The target is a YcxB-like protein from Veillonella, or possibly one domain of it.

Target sequence: MTKKEAMERFSSGNVQQSIEIHRWVQWIGRILGVLGCVLLVRYMPSEWAARLWYYLLLLCILWWLHGLGESIAFICEKGLVLKRSPLSFGEYFHRLFNGDEYYVFVDYEHIIGFTEAWRELQAMNQHGGIYVIPLDIQLVSYKDKMAMMDAIHRNSSN

Starting binder: MLSRFSPNYEEDYLEYKRKVESMSPAEAFFEILFDNEDYIEDFLEVLEAAKEIESPRLAILIILWYFFFGFFLFRPFLYYYRRRQ

Computed backbone of the complex, before any changes:
Amino acid sequence: MTKKEAMERFSSGNVQQSIEIHRWVQWIGRILGVLGCVLLVRYMPSEWAARLWYYLLLLCILWWLHGLGESIAFICEKGLVLKRSPLSFGEYFHRLFNGDEYYVFVDYEHIIGFTEAWRELQAMNQHGGIYVIPLDIQLVSYKDKMAMMDAIHRNSSN
Amino acid sequence: MLSRFSPNYEEDYLEYKRKVESMSPAEAFFEILFDNEDYIEDFLEVLEAAKEIESPRLAILIILWYFFFGFFLFRPFLYYYRRRQ
Repeated sequence: MTKKEAMERFSSGNVQQSIEIHRWVQWIGRILGVLGCVLLVRYMPSEWAARLWYYLLLLCILWWLHGLGESIAFICEKGLVLKRSPLSFGEYFHRLFNGDEYYVFVDYEHIIGFTEAWRELQAMNQHGGIYVIPLDIQLVSYKDKMAMMDAIHRNSSN
Repeated sequence: MLSRFSPNYEEDYLEYKRKVESMSPAEAFFEILFDNEDYIEDFLEVLEAAKEIESPRLAILIILWYFFFGFFLFRPFLYYYRRRQ
């Protein structure tokens, strides 16, 4: 999801910062993905049926490489936009093709904090109940995690 | 845990901020790896098992297949599994 899509879809105000996984993790992933593609081509079988499996995996790797630079969170004026983790196999595969549906907005007023070593965000609903949003932000740099904490701290001093 | 309603929130926030500001880029990267050490260890076990496979074609398929499914399947169910305990 892009900055413009996040701003249009959520009434969050301007996007101040996009969050993605650590740059070094992205480049390691790219190097491994390219190596995987080279190996698939180098060892491509001659049998047509077996070759189809190699084409399928090659397409999967290319699709995965396309997604490595995806923004998984946005620090906005009014809150955070976060990509949540799937909770079932159905959601896991649905998210692969429909990832933009898995972004949620949480107002800073409703944010309680990050729990379970950055695997969850605790938030309040309108009725004062507590709910959790599962997250996949463990591979985000600590500076970007701190930027999210700074945004929460600045905007929740009430 | 960094809950803003914790009695020690302000101290914990400032301590975490100081820690992050003092980290070198290399320290921060290695801290991410250590936070995910169990996932890395599982992948290394798959690589060790793949050495037993004599066919390079099959070994490559298994490694790449596990990398994609291990990465995508394992992380969501790790969260789900912990919430169920």

Every structure and outcome here is computed rather than measured.

## Trial 1: Position 67

According to the structural model, isoleucine in place of the binder's Phe67 leaves binding unaffected. The phenylalanine, in helix 3, rests against the target's Trp64, while isoleucine only grazes the target's Leu32. The binder's Leu73 picks up Trp64, which may compensate. The starting design remains the running best.

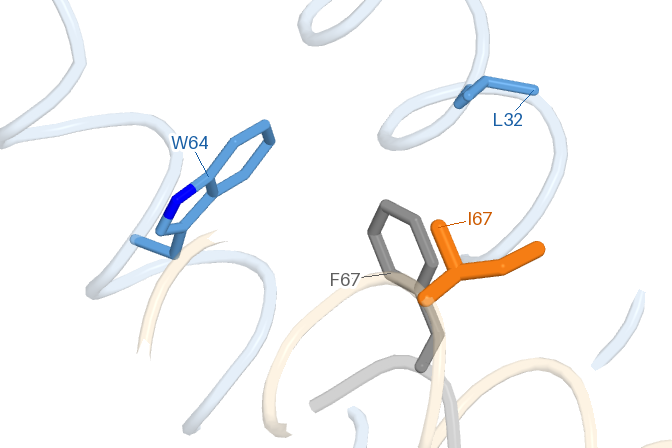
Isoleucine in place of Phe67 near the target's Leu32 and Trp64, with the old side chain gray, the new one orange and target residues blue. Only one of the repeated predictions is pictured each time, with dashes for its possible hydrogen bonds; the text follows the consensus of the predictions, so the two can differ.

## Trial 2: Positions 17 and 76

All told, the variant with arginine in place of Lys17 and asparagine in place of Pro76 is predicted to bind more strongly. In helix 1, arginine leans on the target's Met146 just as lysine does. In helix 4, proline hardly reaches the target, but asparagine's amide hydrogen-bonds to the target's Asp136. That bond is a plausible contributor, though neither mutation is tested alone. Both carry forward.

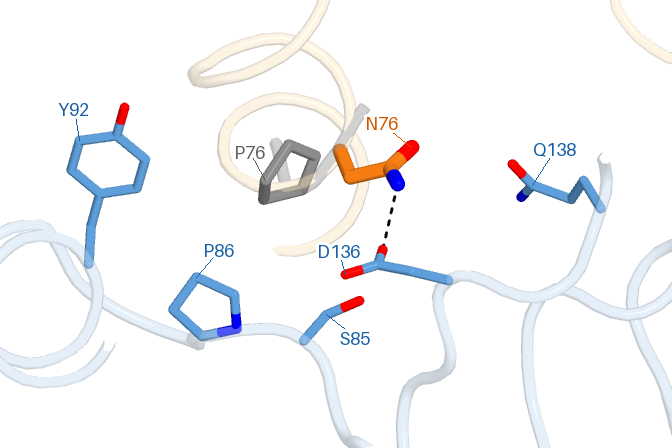
Asparagine in place of Pro76, with the target's Pro86, Asp136 and Gln138.

## Trial 3: Positions 56 and 77

Against the target, glutamate in place of Pro56 with tryptophan in place of Phe77 makes for an unchanged binder in the prediction. Glutamate, in helix 3, adds a hydrogen bond to the target's Tyr43. In helix 4, tryptophan gives up phenylalanine's contact with the target's Leu87, and salt bridges disappear elsewhere. Gains and losses may cancel, and neither mutation is kept.

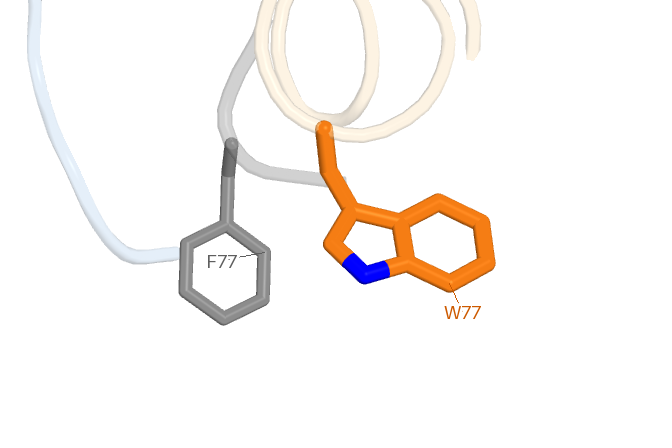
Tryptophan in place of Phe77, with the old binder laid onto the new pose and no target residue close enough to draw.

## Trial 4: Positions 57 and 67

Histidine in place of Arg57, together with leucine in place of Phe67, is likely a wash. The shorter histidine still touches the target's Tyr43 but loses the backbone hydrogen bond to it, along with contacts to Pro45 and Tyr54. Further along helix 3, leucine sits more closely against the target's Leu32, perhaps offsetting this. The running best stands.

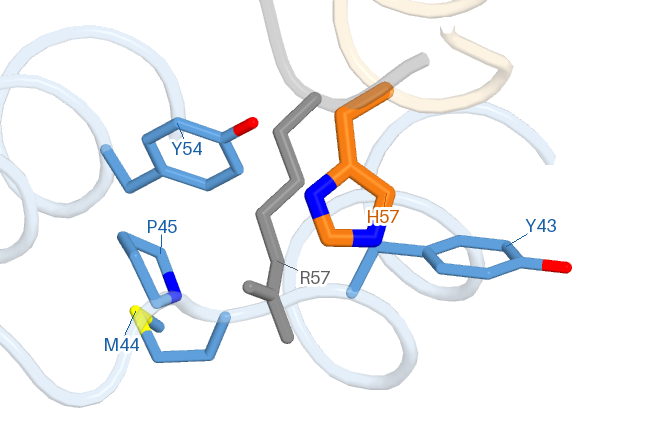
Histidine in place of Arg57, with the target's Tyr43, Pro45 and Tyr54.

## Trial 5: Position 16

The variant with phenylalanine in place of Tyr16 is compared with the running best, and its predicted binding is better. Tyrosine in helix 1 touches the target's Trp118 and Met146. Phenylalanine keeps these and also reaches Tyr142, Lys145 and Met149. The only chemical difference is a hydroxyl, so the bare ring probably settles more comfortably into this largely hydrophobic patch. The mutation stays.

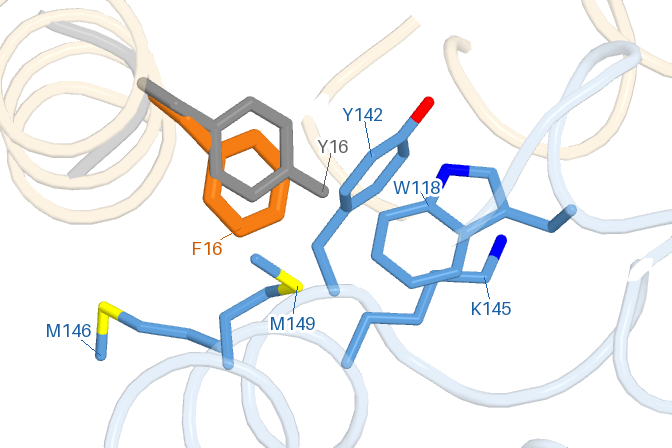
Phenylalanine in place of Tyr16, among the target's Trp118, Tyr142, Lys145, Met146 and Met149.

## Trial 6: Position 28

According to the structural model, aspartate in place of Ala28 increases binding. Alanine in helix 2 merely brushes the target's Tyr142. Aspartate nestles against Ser141 and Tyr142 and hydrogen-bonds to the backbone of Tyr142 and Lys143. These residues begin a target helix, where exposed backbone NH groups welcome a negative charge, so the aspartate probably acts as a cap. It joins the running best.

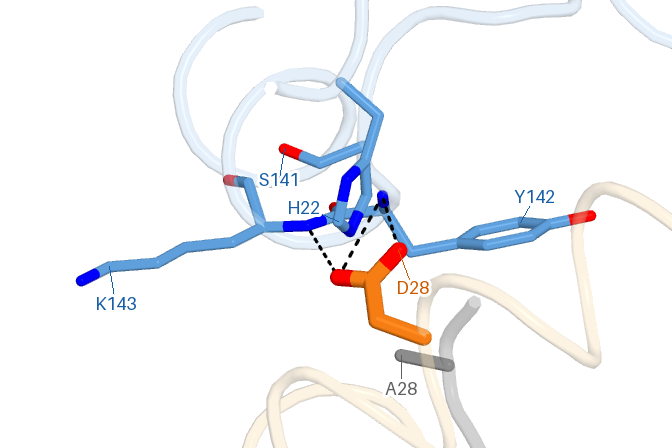
Aspartate in place of Ala28, beside the target's Ser141, Tyr142 and Lys143.

## Trial 7: Positions 31 and 80

All told, the variant with glutamine in place of both Glu31 and Tyr80 is expected to bind more strongly. Gln31, in helix 2, drops a charge but stays against the target's Tyr142. Gln80, in helix 4, keeps tyrosine's contact with the target's Pro134 and trades Leu87 for a hydrogen bond to the backbone of Arg119. Nearby contacts also rearrange, and the credit cannot be divided. Both mutations are kept.

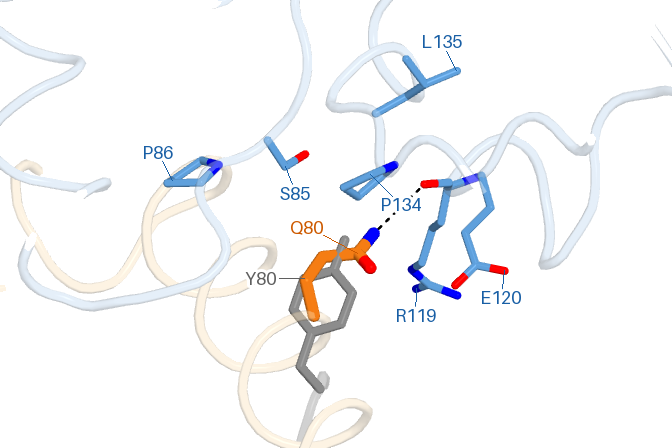
Glutamine in place of Tyr80 near the target's Arg119 and Pro134, with the old binder laid onto the new pose.

## Trial 8: Positions 5 and 73

Against the target, leucine in place of Phe5 with glutamine in place of Leu73 makes for a binder predicted to be unchanged. In the N-terminal loop, leucine holds the target's Ile112 but loses Met124. In helix 4, glutamine only skims the target's Asp136, which Leu73 lies against. These contacts seem dispensable, but with nothing gained the running best stands.

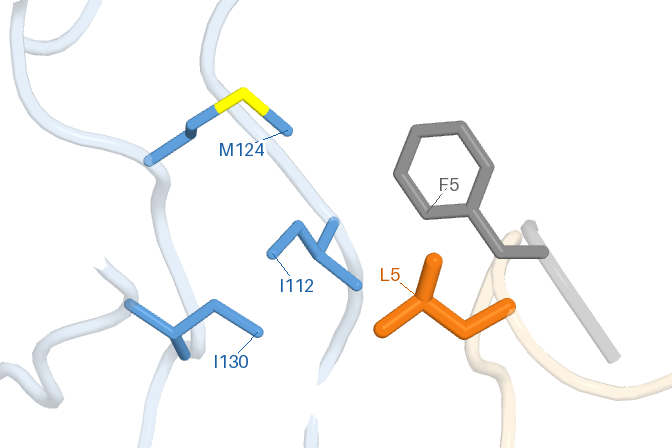
Leucine in place of Phe5, with the target's Ile112, Met124 and Ile130.

## Trial 9: Position 10

Tyrosine in place of Glu10 is likely a wash. Glutamate in helix 1 scarcely meets the target's His153, whereas the tyrosine ring lies against it. The binder's Tyr9 and Tyr13 already engage that histidine, so another ring may add little. Glu10 stays.

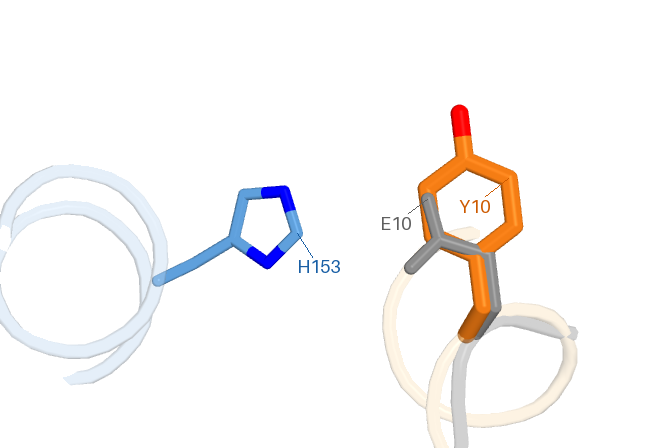
Tyrosine in place of Glu10, beside the target's His153.

## Trial 10: Position 67

With leucine alone in place of Phe67, predicted binding is equivalent to the running best. Phenylalanine touches the target's Leu32 and Trp64 here, and leucine holds neither. The binder's Phe68 takes up Leu32, while its Phe72 and Leu73 meet Trp64. As in trial 1, hydrophobic neighbors seem able to fill in. The mutation is not kept.

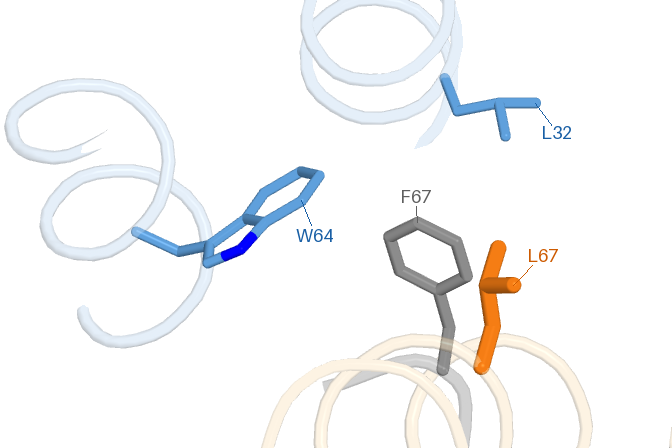
Leucine in place of Phe67, with the target's Leu32 and Trp64.

## Trial 11: Position 5

According to the structural model, leucine in place of Phe5, this time alone, leaves binding unaffected. Again the target's Ile112 stays covered and Met124 is released, suggesting that a smaller hydrophobic side chain suffices. The running best keeps Phe5.

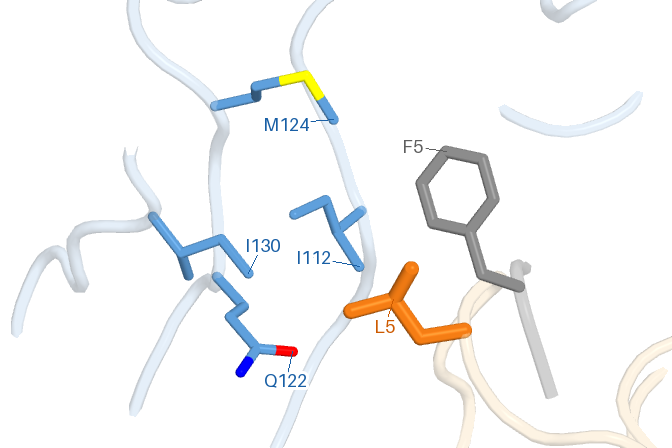
Leucine in place of Phe5, near the target's Ile112, Gln122 and Met124.

## Trial 12: Position 2

All told, the variant with arginine in place of Leu2 is predicted to bind no differently. Leucine, near the binder's N-terminus, touches the target's Met149 and forms a backbone hydrogen bond with Phe114. Arginine makes no lasting contact, and the contacts do not explain why that costs nothing. Leu2 remains.

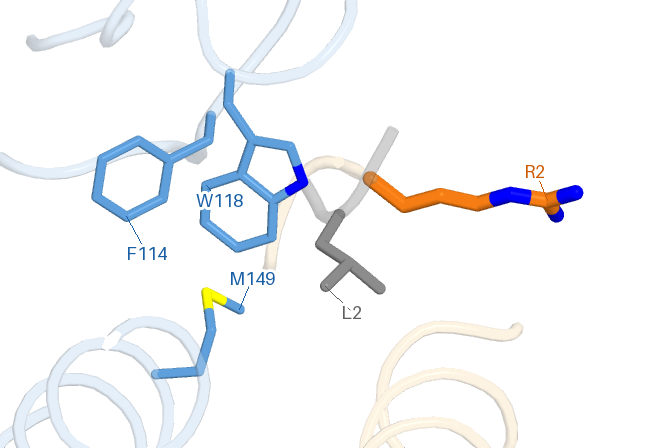
Arginine in place of Leu2, with the target's Phe114, Trp118 and Met149.

## Trial 13: Positions 77 and 84

Against the target, tyrosine in place of both Phe77 and Arg84 makes for a worse binder in the prediction. In helix 4, Phe77 now sits among the target's Pro86, Ser88, Phe89 and Tyr92, and Tyr77 holds none of them. Tyr84 swaps a salt bridge with the target's Glu120 for a hydrogen bond, and Leu87 for Val132. Either mutation could be responsible, although tryptophan at 77 also loses contact in trial 3, with no net penalty. Both are dropped.

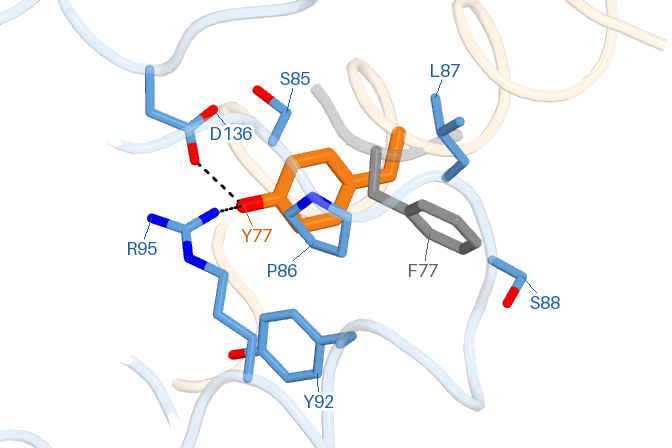
Tyrosine in place of Phe77, with the target's Pro86, Leu87, Ser88 and Tyr92.

## Trial 14: Positions 29 and 36

Methionine in place of Phe29, together with leucine in place of Asn36, is likely a wash. Both lie in helix 2. Methionine loses the target's Ile28 but still covers His22, Trp24 and Val25, which may be enough. Leucine, like asparagine, stays at the fringe of the target's Gln138 and Leu139. Neither carries forward.

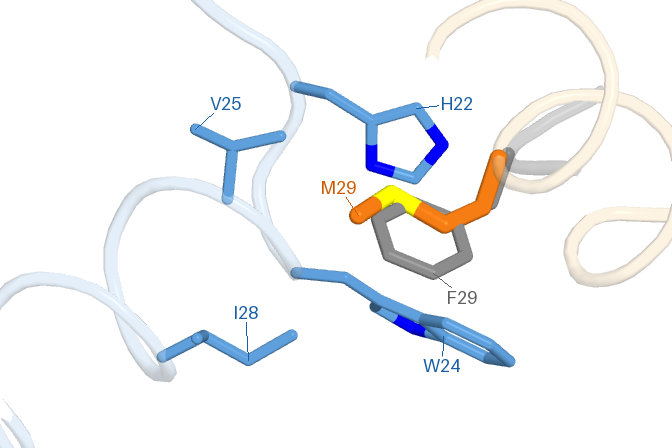
Methionine in place of Phe29, with the target's His22, Trp24, Val25 and Ile28.

## Trial 15: Positions 1 and 76

With threonine in place of Met1 and tyrosine in place of Asn76, predicted binding is worse than the running best. Threonine preserves the N-terminal contact with the target's Thr115. Asn76 by now hydrogen-bonds to the target's Asp136, Gln138 and Leu135 backbone, and the bulky tyrosine abandons these to rest on Ser85. The binder's Gln80 also loses its backbone partner. This broken polar network is the likelier cause, though it is not tested separately. Both mutations are discarded.

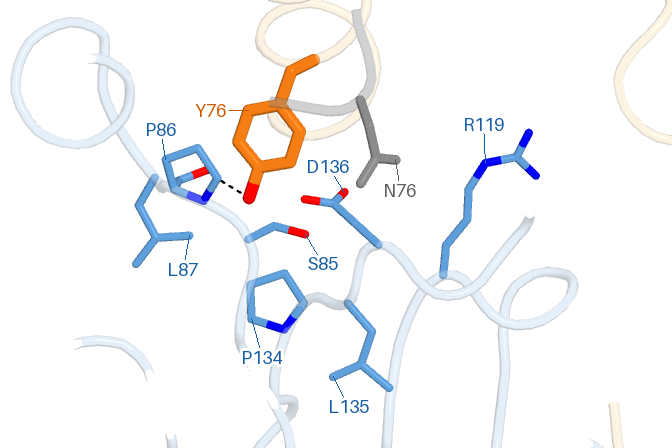
Tyrosine in place of Asn76, with the target's Ser85, Leu135 and Asp136.

## Trial 16: Positions 16 and 17

According to the structural model, tyrosine in place of Phe16 with glutamate in place of Arg17 decreases binding. The restored tyrosine again touches only the target's Trp118 and Met146, reversing trial 5. Arg17 has acquired a salt bridge with the target's Asp150, which glutamate cannot form and whose acidic partner it may repel. Both mutations plausibly hurt, and the running best stands.

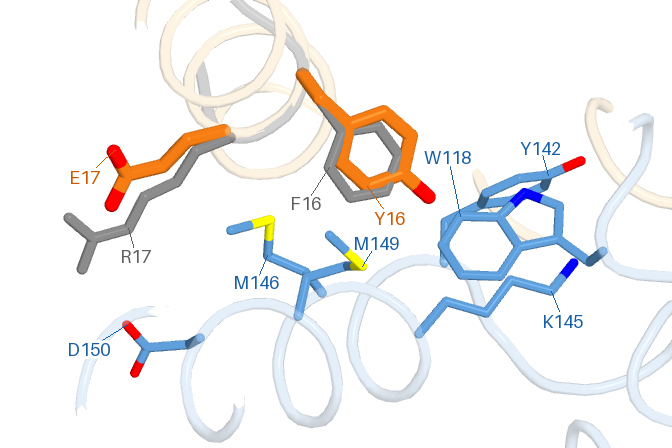
Tyrosine in place of Phe16 and glutamate in place of Arg17, near the target's Trp118, Met146, Met149 and Asp150.

## Trial 17: Position 57

All told, the variant with glutamine in place of Arg57 is expected to bind no differently. Glutamine reproduces arginine's hydrogen bond to the backbone of the target's Tyr43 and its contacts with Pro45 and Tyr54, so the positive charge appears unnecessary. Arg57 stays.

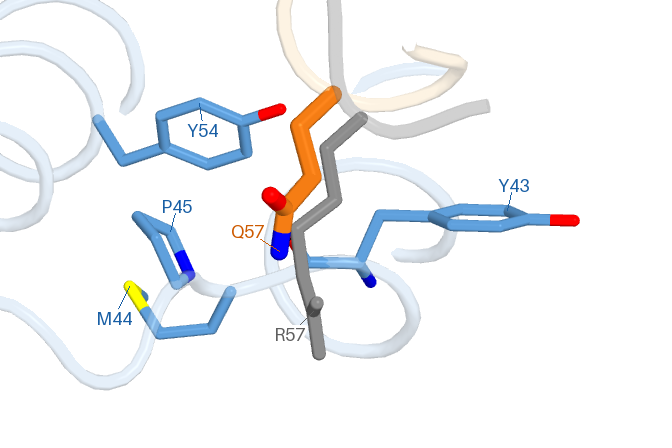
Glutamine in place of Arg57, with the target's Tyr43, Pro45 and Tyr54.

## What the target wants

The best design overall comes from trial 7 and carries Phe16, Arg17, Asp28, Gln31, Asn76 and Gln80. It is predicted to bind far better than the start, with a confidently modelled interface.

Final binder: MLSRFSPNYEEDYLEFRRKVESMSPAEDFFQILFDNEDYIEDFLEVLEAAKEIESPRLAILIILWYFFFGFFLFRNFLYQYRRRQ

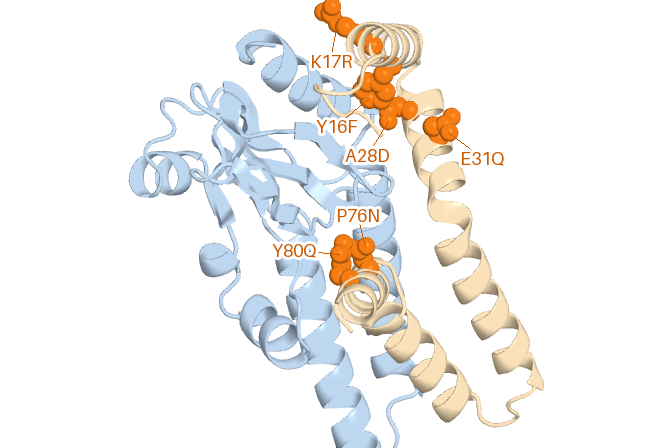
The whole final complex, with the target pale blue, the binder pale orange and side chains that differ from the start as orange spheres.

The clearest predicted preferences lie at the target helix beginning at Tyr142: a hydroxyl-free aromatic ring at binder position 16 and an aspartate at 28 to meet the exposed backbone. Evidence from paired mutations also favors arginine at 17 near the target's Asp150, a neutral amide at 31, and amides at 76 and 80 that hydrogen-bond to the target's Leu135 to Gln138 loop and Arg119 backbone. Phe77 and Arg84 appear worth keeping.

Binder positions 5, 29 and 67 supply hydrophobic contact but tolerate nonaromatic replacements, and 57 needs no charge. The predictions favor avoiding tyrosine at 16 and, less certainly because they come in pairs, glutamate at 17 and tyrosine at 76, 77 or 84.